Substitutions in a minibinder against an organic solvent tolerance-like protein

The target is the organic solvent tolerance-like N-terminal domain-containing protein from Bacteroidota.

Target sequence: MNHFIITLLGLFFTVNVIAQESESLIVSRIDSITYDIDNNSDNLGLHEDGELSKKRFLFFKKKIGGYFSNVVYKDTLVLSIENEYYYKKNGRTENEIFYFSENKLIKYSEETYTDKNLNHKVEIYYKDHKLIKVNKDIHDSFKLDAEKKESIIEKSKNEISRRQMTAIEWKRIFGKK

Starting binder sequence: MDEIYIDRRTIRFYNGNKVLIAVVDNDDDDDDTVIAKAYVYDKDDDKSKPKEYSIRLPVPKVR

Predicted complex (target, then binder):
Amino acid sequence: MNHFIITLLGLFFTVNVIAQESESLIVSRIDSITYDIDNNSDNLGLHEDGELSKKRFLFFKKKIGGYFSNVVYKDTLVLSIENEYYYKKNGRTENEIFYFSENKLIKYSEETYTDKNLNHKVEIYYKDHKLIKVNKDIHDSFKLDAEKKESIIEKSKNEISRRQMTAIEWKRIFGKK
Amino acid sequence: MDEIYIDRRTIRFYNGNKVLIAVVDNDDDDDDTVIAKAYVYDKDDDKSKPKEYSIRLPVPKVR
């Protein structure tokens, strides 16, 4: 009798079930982490606001909208970065959120609106910079293509780097005494 | 293909009762960082003068 074949089939199915549950558990753990980041009042916060502008001719800049950012820290470790962009011309709002665990991107969220109507919402979960789950609610021509996926990762690296630089400065200032 | 800038930035950092505020104007210098004045306040002590510091801030890019 082929007890060896039956054992291999059992092991194969067990490995596949374990792998699937592991990814589901990773996503569930990310959801728990991001919920805590969004609701934990003990974390440190940084708010930034500013004006969006474009260069017109030579020396002139024209205000085209507004910018807001919210960064959450535990000590100097960046936990999340939320950026919001308002554009006056078409009433467009773009919101993006990067979530980090140990300096690695674990989740990205993006929502865009035109005059308060949802254009699209996308949530992307990561493990080791690899996409493991995507949630989408698309009402426009948005497409999560290779260029967009790469730009999200690149921006996350730039954003965490600049927010870490700021954290080093505030720790220096508050660490005096 | 036009570059978008973030100008007239106000940065507030909150640490317990202390608040650090930095205001950066004219962020269209071509440097990757800018030196700005930052002021530290205690929310619960209206009588203390804000302490002034120099802070090096990164220049953000929108796109």

All structures and effects described here are computed by a structure prediction model, and none has been confirmed by experiment.

1. The starting binder is the first template and receives R8N/F13Y/K18I. Binder R8 forms a salt bridge with target E51, F13 lies against target L44, W170 and F174, and K18 also touches F174. The predicted effect is negative, and the template is kept. N8 hydrogen-bonds to E51, while Y13 and I18 retain the old contacts and binder V40 loses F174. The cost may come from giving up a charge pair or from placing a hydroxyl in a hydrophobic patch.

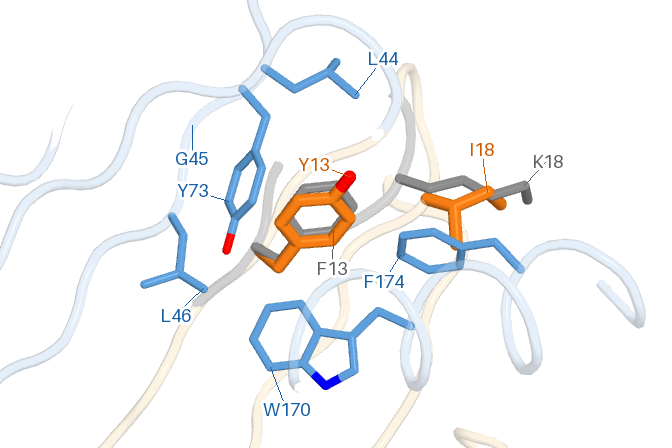
F13Y and K18I near target L44, W170 and F174, with old side chains in gray, new ones in orange and target residues in blue. Here and below, any dashes link polar atoms that lie close in one sampled model; a bond that most other predictions lack is treated as absent in the text.

2. In D7I/P58D/P60W, the original D7 pairs with the backbone of target E51, hydrogen-bonds to S53 and forms a salt bridge with target K61. Binder P58 rests against target R162 and M165, and P60 grazes R162. The variant underperforms in silico. I7 keeps the backbone pairing without the polar side-chain bonds, and D58 loses M165. W60 spreads over target K155, E159 and R162, but the added contact apparently does not compensate.

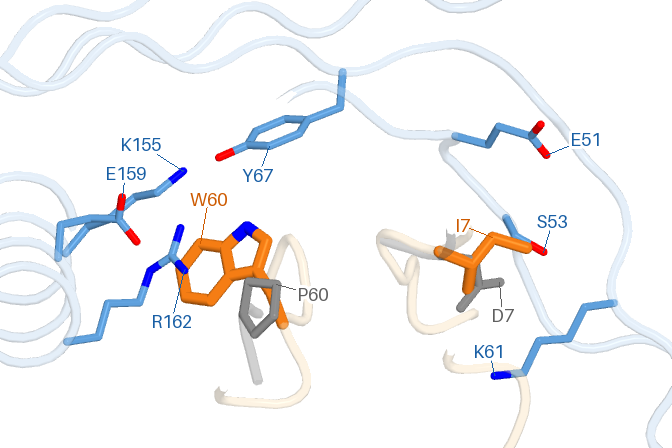
D7I and P60W with target S53, K61, K155, E159 and R162.

3. D7L/L20Y/P60W revisits binder D7 and P60 and also replaces L20, which contacts target I173 and F174. Predicted affinity decreases sharply. L7 makes only nonpolar side-chain contacts, W60 sits as before, and Y20 trades I173 for W170. Binder S54 and R56 lose their backbone hydrogen bonds to target R172 and E169, suggesting that the larger residues disturb the fit of the binder's fourth strand against the target helix.

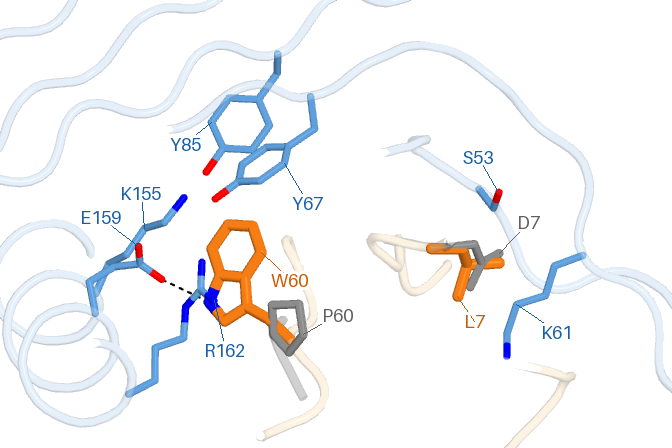
D7L and P60W beside target S53, K61, K155, E159 and R162.

4. D7K/I11V/T33V/L57I reverses the binder charge facing target K61. Of the other binder residues, I11 touches target L46 and E48, T33 touches M165, and L57 only brushes T166. The score is essentially unchanged, so the template stays. K7 preserves the backbone pairing despite the nearby like charge, both valines keep their predecessors' partners, and I57 has no stable contact. The salt bridge from D7 therefore seems dispensable.

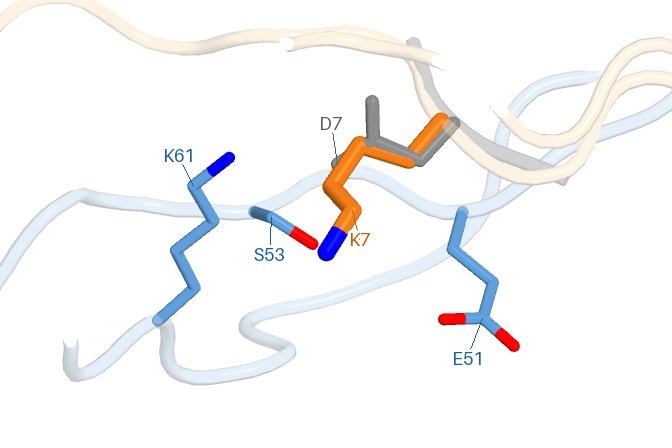
D7K with target E51, S53 and K61.

5. The next trial is I4V/Y5H/R56H/L57K. Binder I4 sits among target L52, K54 and I64, while Y5 pairs with target S53 and leans on K61. Binder R56 makes a backbone hydrogen bond to target E169, and L57 lies at the edge of T166. The calculation strongly disfavors the set. V4 loses K54, H5 loses K61, and H56 disengages. Although K57 gains a salt bridge to E169, binder S54 also loses its bond to target R172. As in trial 3, a loosened fourth strand may explain the large drop.

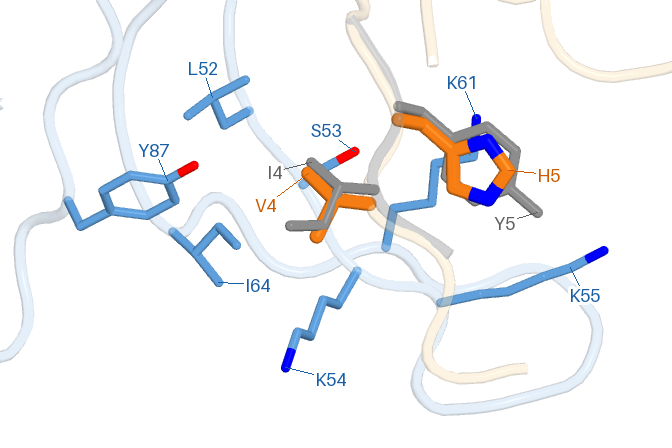
I4V and Y5H near target L52, S53, K54, K61 and I64.

6. R9Q/I11V/Y53L removes a binder arginine that forms a salt bridge with target E48 but lies near the positive R162. It also shortens binder I11, over target L46 and E48, and Y53, over I173. This design is inferior by the score. Q9 hardly reaches the target, while V11 and L53 keep their partners. Nearby, binder R8 loses its salt bridge and D7 its bond to target S53, so a disturbed polar network is a plausible cause.

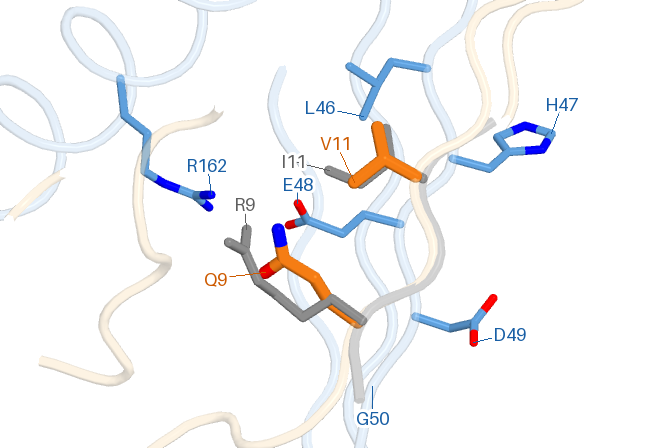
I11V and R9Q with target L46, E48, D49 and R162.

7. R12E/F13V/P58G alters binder R12, which pairs with the backbone of target H47 and forms a salt bridge with D49. It also alters F13, in the target patch of L44, W170 and F174, and P58, against target R162 and M165. Predicted affinity increases, and the variant becomes the template. V13 keeps the phenylalanine's partners and adds target L46, E12 retains only the backbone bond, and G58 makes little contact. A compact, strand-favoring valine may fit the patch better, although no substitution is tested alone.

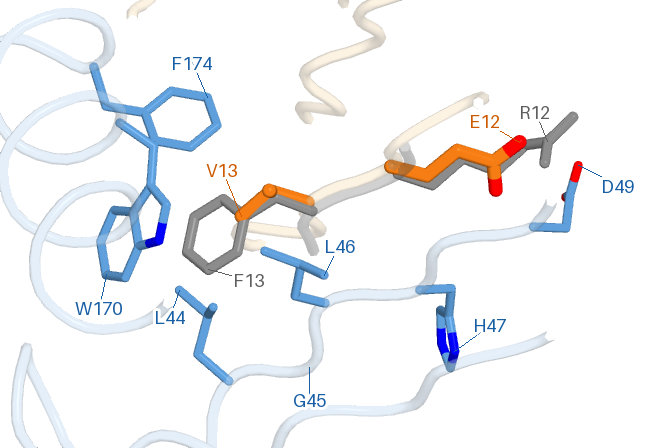
F13V and R12E among target L44, L46, H47, D49, W170 and F174.

8. The new template receives I4E/I11A/K51E/S54T. Here binder I4 contacts target L52 and I64, and I11 contacts L46 and E48. Binder K51 has no steady partner, and S54 bonds through its backbone to target R172. The predicted effect is negative. E4 gives up L52 and hydrogen-bonds to target Y87, A11 no longer reaches L46, and the other two positions behave as before. Reduced hydrophobic contact is the likely cost.

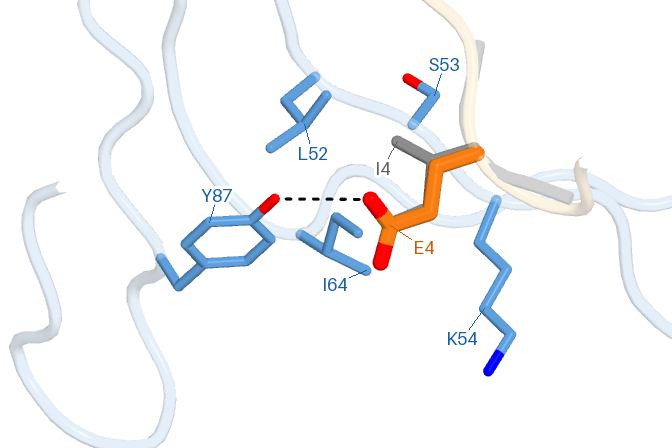
I4E with target L52, I64 and Y87.

9. D7K/T10Y/Y14K/N15A runs along the binder's first strand, where D7, T10 and Y14 pair with the backbones of target E51, D49 and G45. Y14 also touches target H47, and N15 touches L44 and F174. The calculation shows no clear preference, and the template stands. K7 and Y10 keep their pairing, K14 largely lets go, and A15 retains only F174. A new hydrogen bond from binder K18 to the F174 backbone may offset these losses.

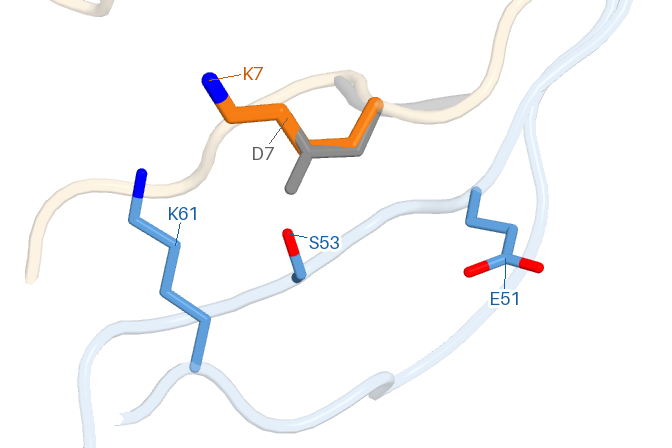
D7K beside target E51, S53 and K61.

10. T10Y/N15A/I55M combines two of those substitutions with one at binder I55, which lies against target E169 and I173. Predicted affinity stays about level, and nothing is carried forward. Y10 remains paired with target D49, A15 again loses L44, and M55 extends to target W170 while keeping the isoleucine's partners. The gain and loss may cancel, or both may matter little.

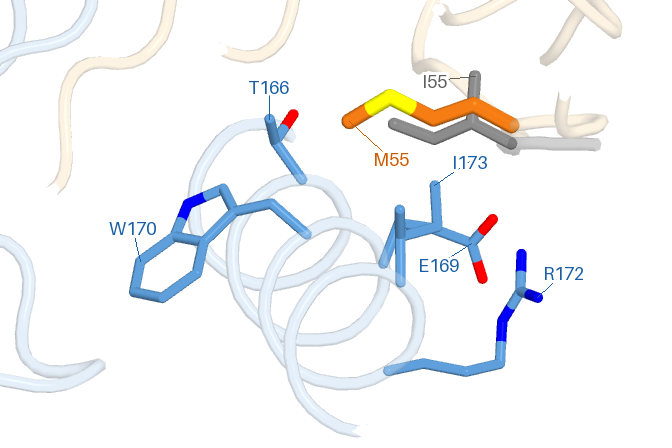
I55M with target E169, W170 and I173.

11. In R8L/I11L/Y14K/I55M, the outgoing binder residues are R8, salt-bridged to target E51; I11, on L46 and E48; Y14, paired with G45 and touching H47; and I55, on E169 and I173. The variant outperforms the template in silico and replaces it. L8 now lies against target E48 and Y67, L11 contacts L46, K14 keeps the backbone bond, and M55 reaches W170. Binder R9 exchanges its salt bridge to target E48 for one to D49, gains a backbone bond there and leaves the vicinity of R162. Since Y14K and I55M also appear in neutral trials, the rearrangement around positions 8 to 11 is the likelier source, though it is not isolated.

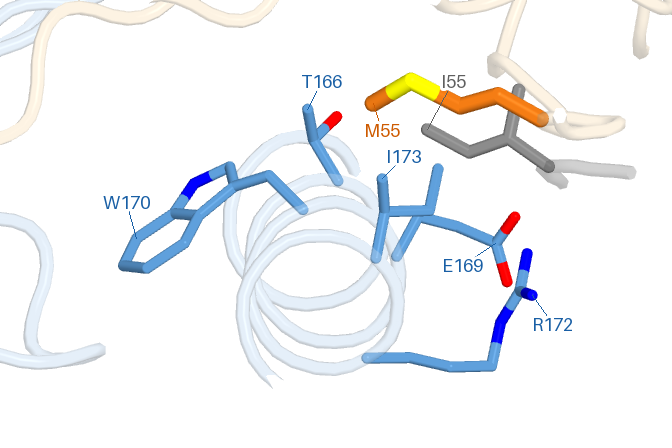
I55M near target T166, E169, W170 and I173.

12. D7K/R9N/T10Y changes a polar stretch of this template. Binder D7 bonds to target S53 and K61, R9 forms salt bridges with D49 and E51, and T10 hydrogen-bonds to D49. The predicted effect is neutral, and the template is retained. All three positions keep their backbone pairing, Y10 settles against target H47 and D49, and binder D29 takes over the salt bridge to target K61. The backbone bonds seem to matter more here than any particular charge pair.

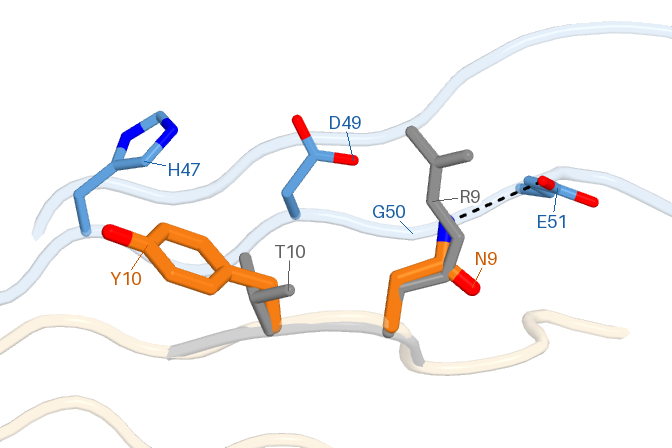
R9N and T10Y with target H47, D49, G50 and E51.

13. L20Y/V40L/V59N/V62Y involves two binder regions. L20 contacts target W170, I173 and F174, with V40 also on F174. Near the C-terminus, V59 skims target R162, and V62 touches Y85 and bonds through its backbone to K155. The set is disfavored by the calculation. Y62 adds hydrogen bonds to target Y87 and E94, but Y20 again loses I173, binder V13 loses F174, and K14 unpairs from target G45. Extra bulk around F174 may be displacing the end of the first strand.

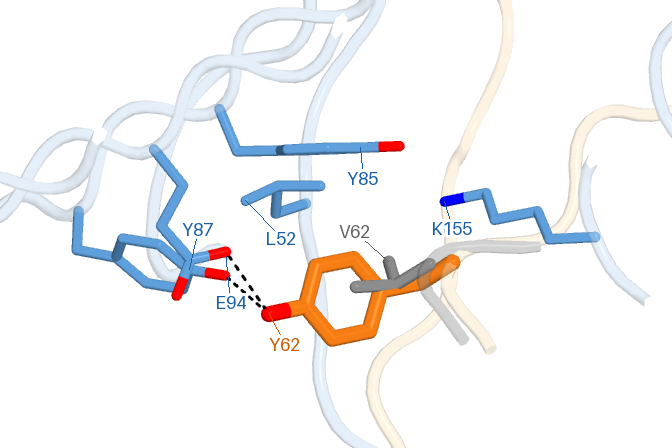
V62Y among target Y85, Y87, E94 and K155.

14. D7K/T10Y/V40L again replaces the binder's polar partners of target S53, K61 and D49, along with the valine on target F174. The variant is about equal by the score and is not adopted. K7 and Y10 behave as in trial 12, and L40 stays on F174. Leucine thus seems tolerated at position 40, which points to the other substitutions, or their combination with it, in trial 13.

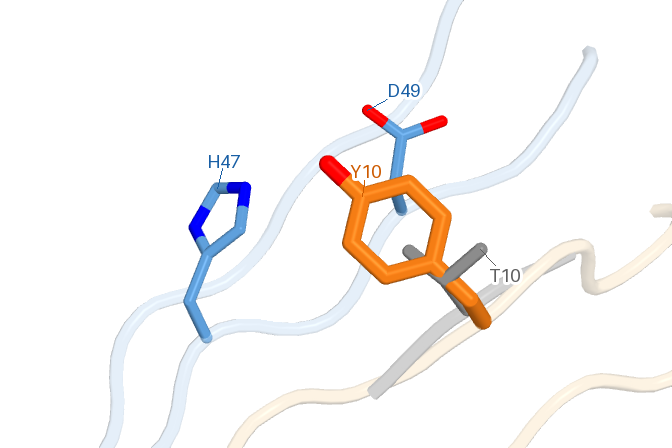
T10Y beside target H47 and D49.

15. In I4V/I6L/P60M/K61G, binder I4 starts against target L52, K54 and I64, and I6 against Y67. Binder P60 contacts target Y67 and R162, and the binder's own K61 makes a backbone hydrogen bond to target K155. Predicted affinity decreases. V4 keeps its partners and L6 adds L52, but M60 makes only glancing contact and G61 has no stable partner. Replacing proline and introducing glycine may leave the binder's tail too flexible to hold its place.

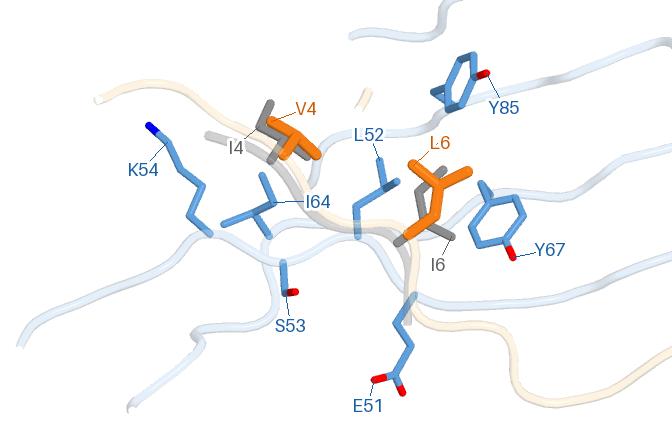
I4V and I6L with target L52, K54, I64 and Y67.

16. Y5F/E12Q/V59H affects binder Y5, which pairs with target S53 and touches K55; E12, which pairs with H47; and V59, which only brushes R162. The variant performs much like the template in silico and is set aside. Each new residue repeats the old contacts, suggesting that neither the tyrosine hydroxyl nor the glutamate charge is needed. Binder G58 and K61 lose backbone hydrogen bonds without evident cost.

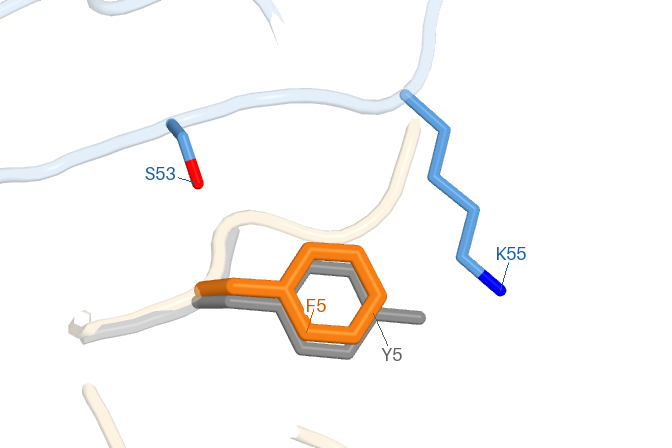
Y5F with target S53 and K55.

17. L8D/L11R/E12A/V13I changes the middle of the binder's first strand. L8 covers target E48 and Y67, L11 covers L46, E12 pairs with H47, and V13 sits among L44, L46, W170 and F174. The predicted effect is strongly negative. The model cannot place this binder with confidence, so its contacts offer no explanation. Charges at hydrophobic sites are a plausible cause, particularly an aspartate facing target E48.

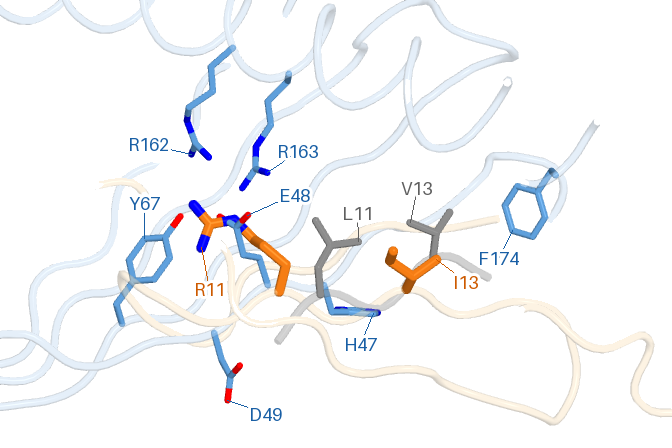
V13I and L11R laid onto the template's pose, with target H47, E48, Y67, R162 and F174.

18. I4E/D7K/S54T replaces binder I4, on target L52, K54 and I64; D7, bonded to target S53 and K61; and binder S54, whose backbone bonds to target R172. Predicted affinity is little changed, and the template remains. E4 touches I64 and hydrogen-bonds to target Y87, while K7 and T54 keep their backbone bonds. Because I4E and S54T are tolerated here, I11A becomes the main suspect in trial 8, although the templates differ.

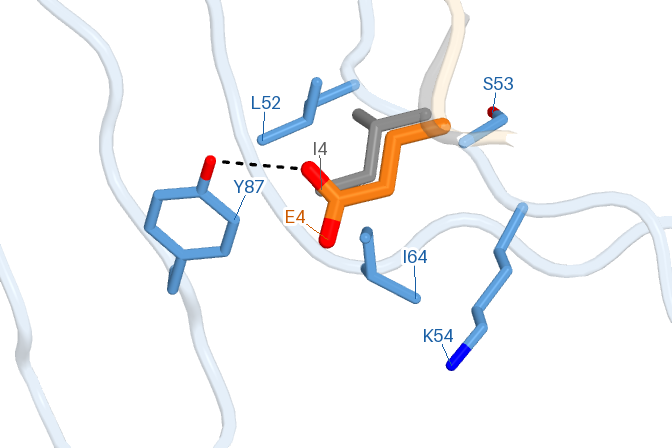
I4E near target L52, K54, I64 and Y87.

The best design overall is the template from trial 11, which carries R8L/I11L/R12E/V13 in place of F13/Y14K/I55M/P58G. It is superior to the starting binder by the score, and its interface is predicted with confidence.

Final binder sequence: MDEIYIDLRTLEVKNGNKVLIAVVDNDDDDDDTVIAKAYVYDKDDDKSKPKEYSMRLGVPKVR

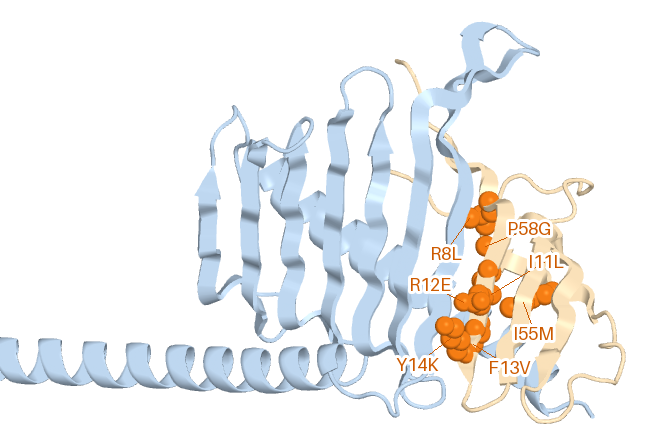
The whole final complex, with the target in pale blue, the binder in pale orange and the side chains that differ from the start as orange spheres.

The predictions favor a binder whose first strand pairs with the target backbone from G45 to S53 and carries moderately sized aliphatic side chains: I6 and L8 against target Y67, L11 against L46, and V13 among L44, L46, W170 and F174. Binder L20, V40, Y53 and M55 supply hydrophobic cover for the target helix around W170, I173 and F174. Binder S54 and R56 hold that helix through backbone hydrogen bonds, whose loss accompanies large decreases in predicted affinity.

The calculation is more permissive at binder positions 7, 10 and 12, where lysine, tyrosine and glutamine, respectively, preserve the backbone pairing. It disfavors combinations that put aspartate at 8, alanine or arginine at 11, tyrosine at 20, or a larger residue in place of P60, and also those with isoleucine or leucine at 7, which are tested only alongside P60W. Since every trial changes several residues, these preferences remain inferences, but together they favor intact backbone pairing and a close hydrophobic fit over added bulk or extra salt bridges.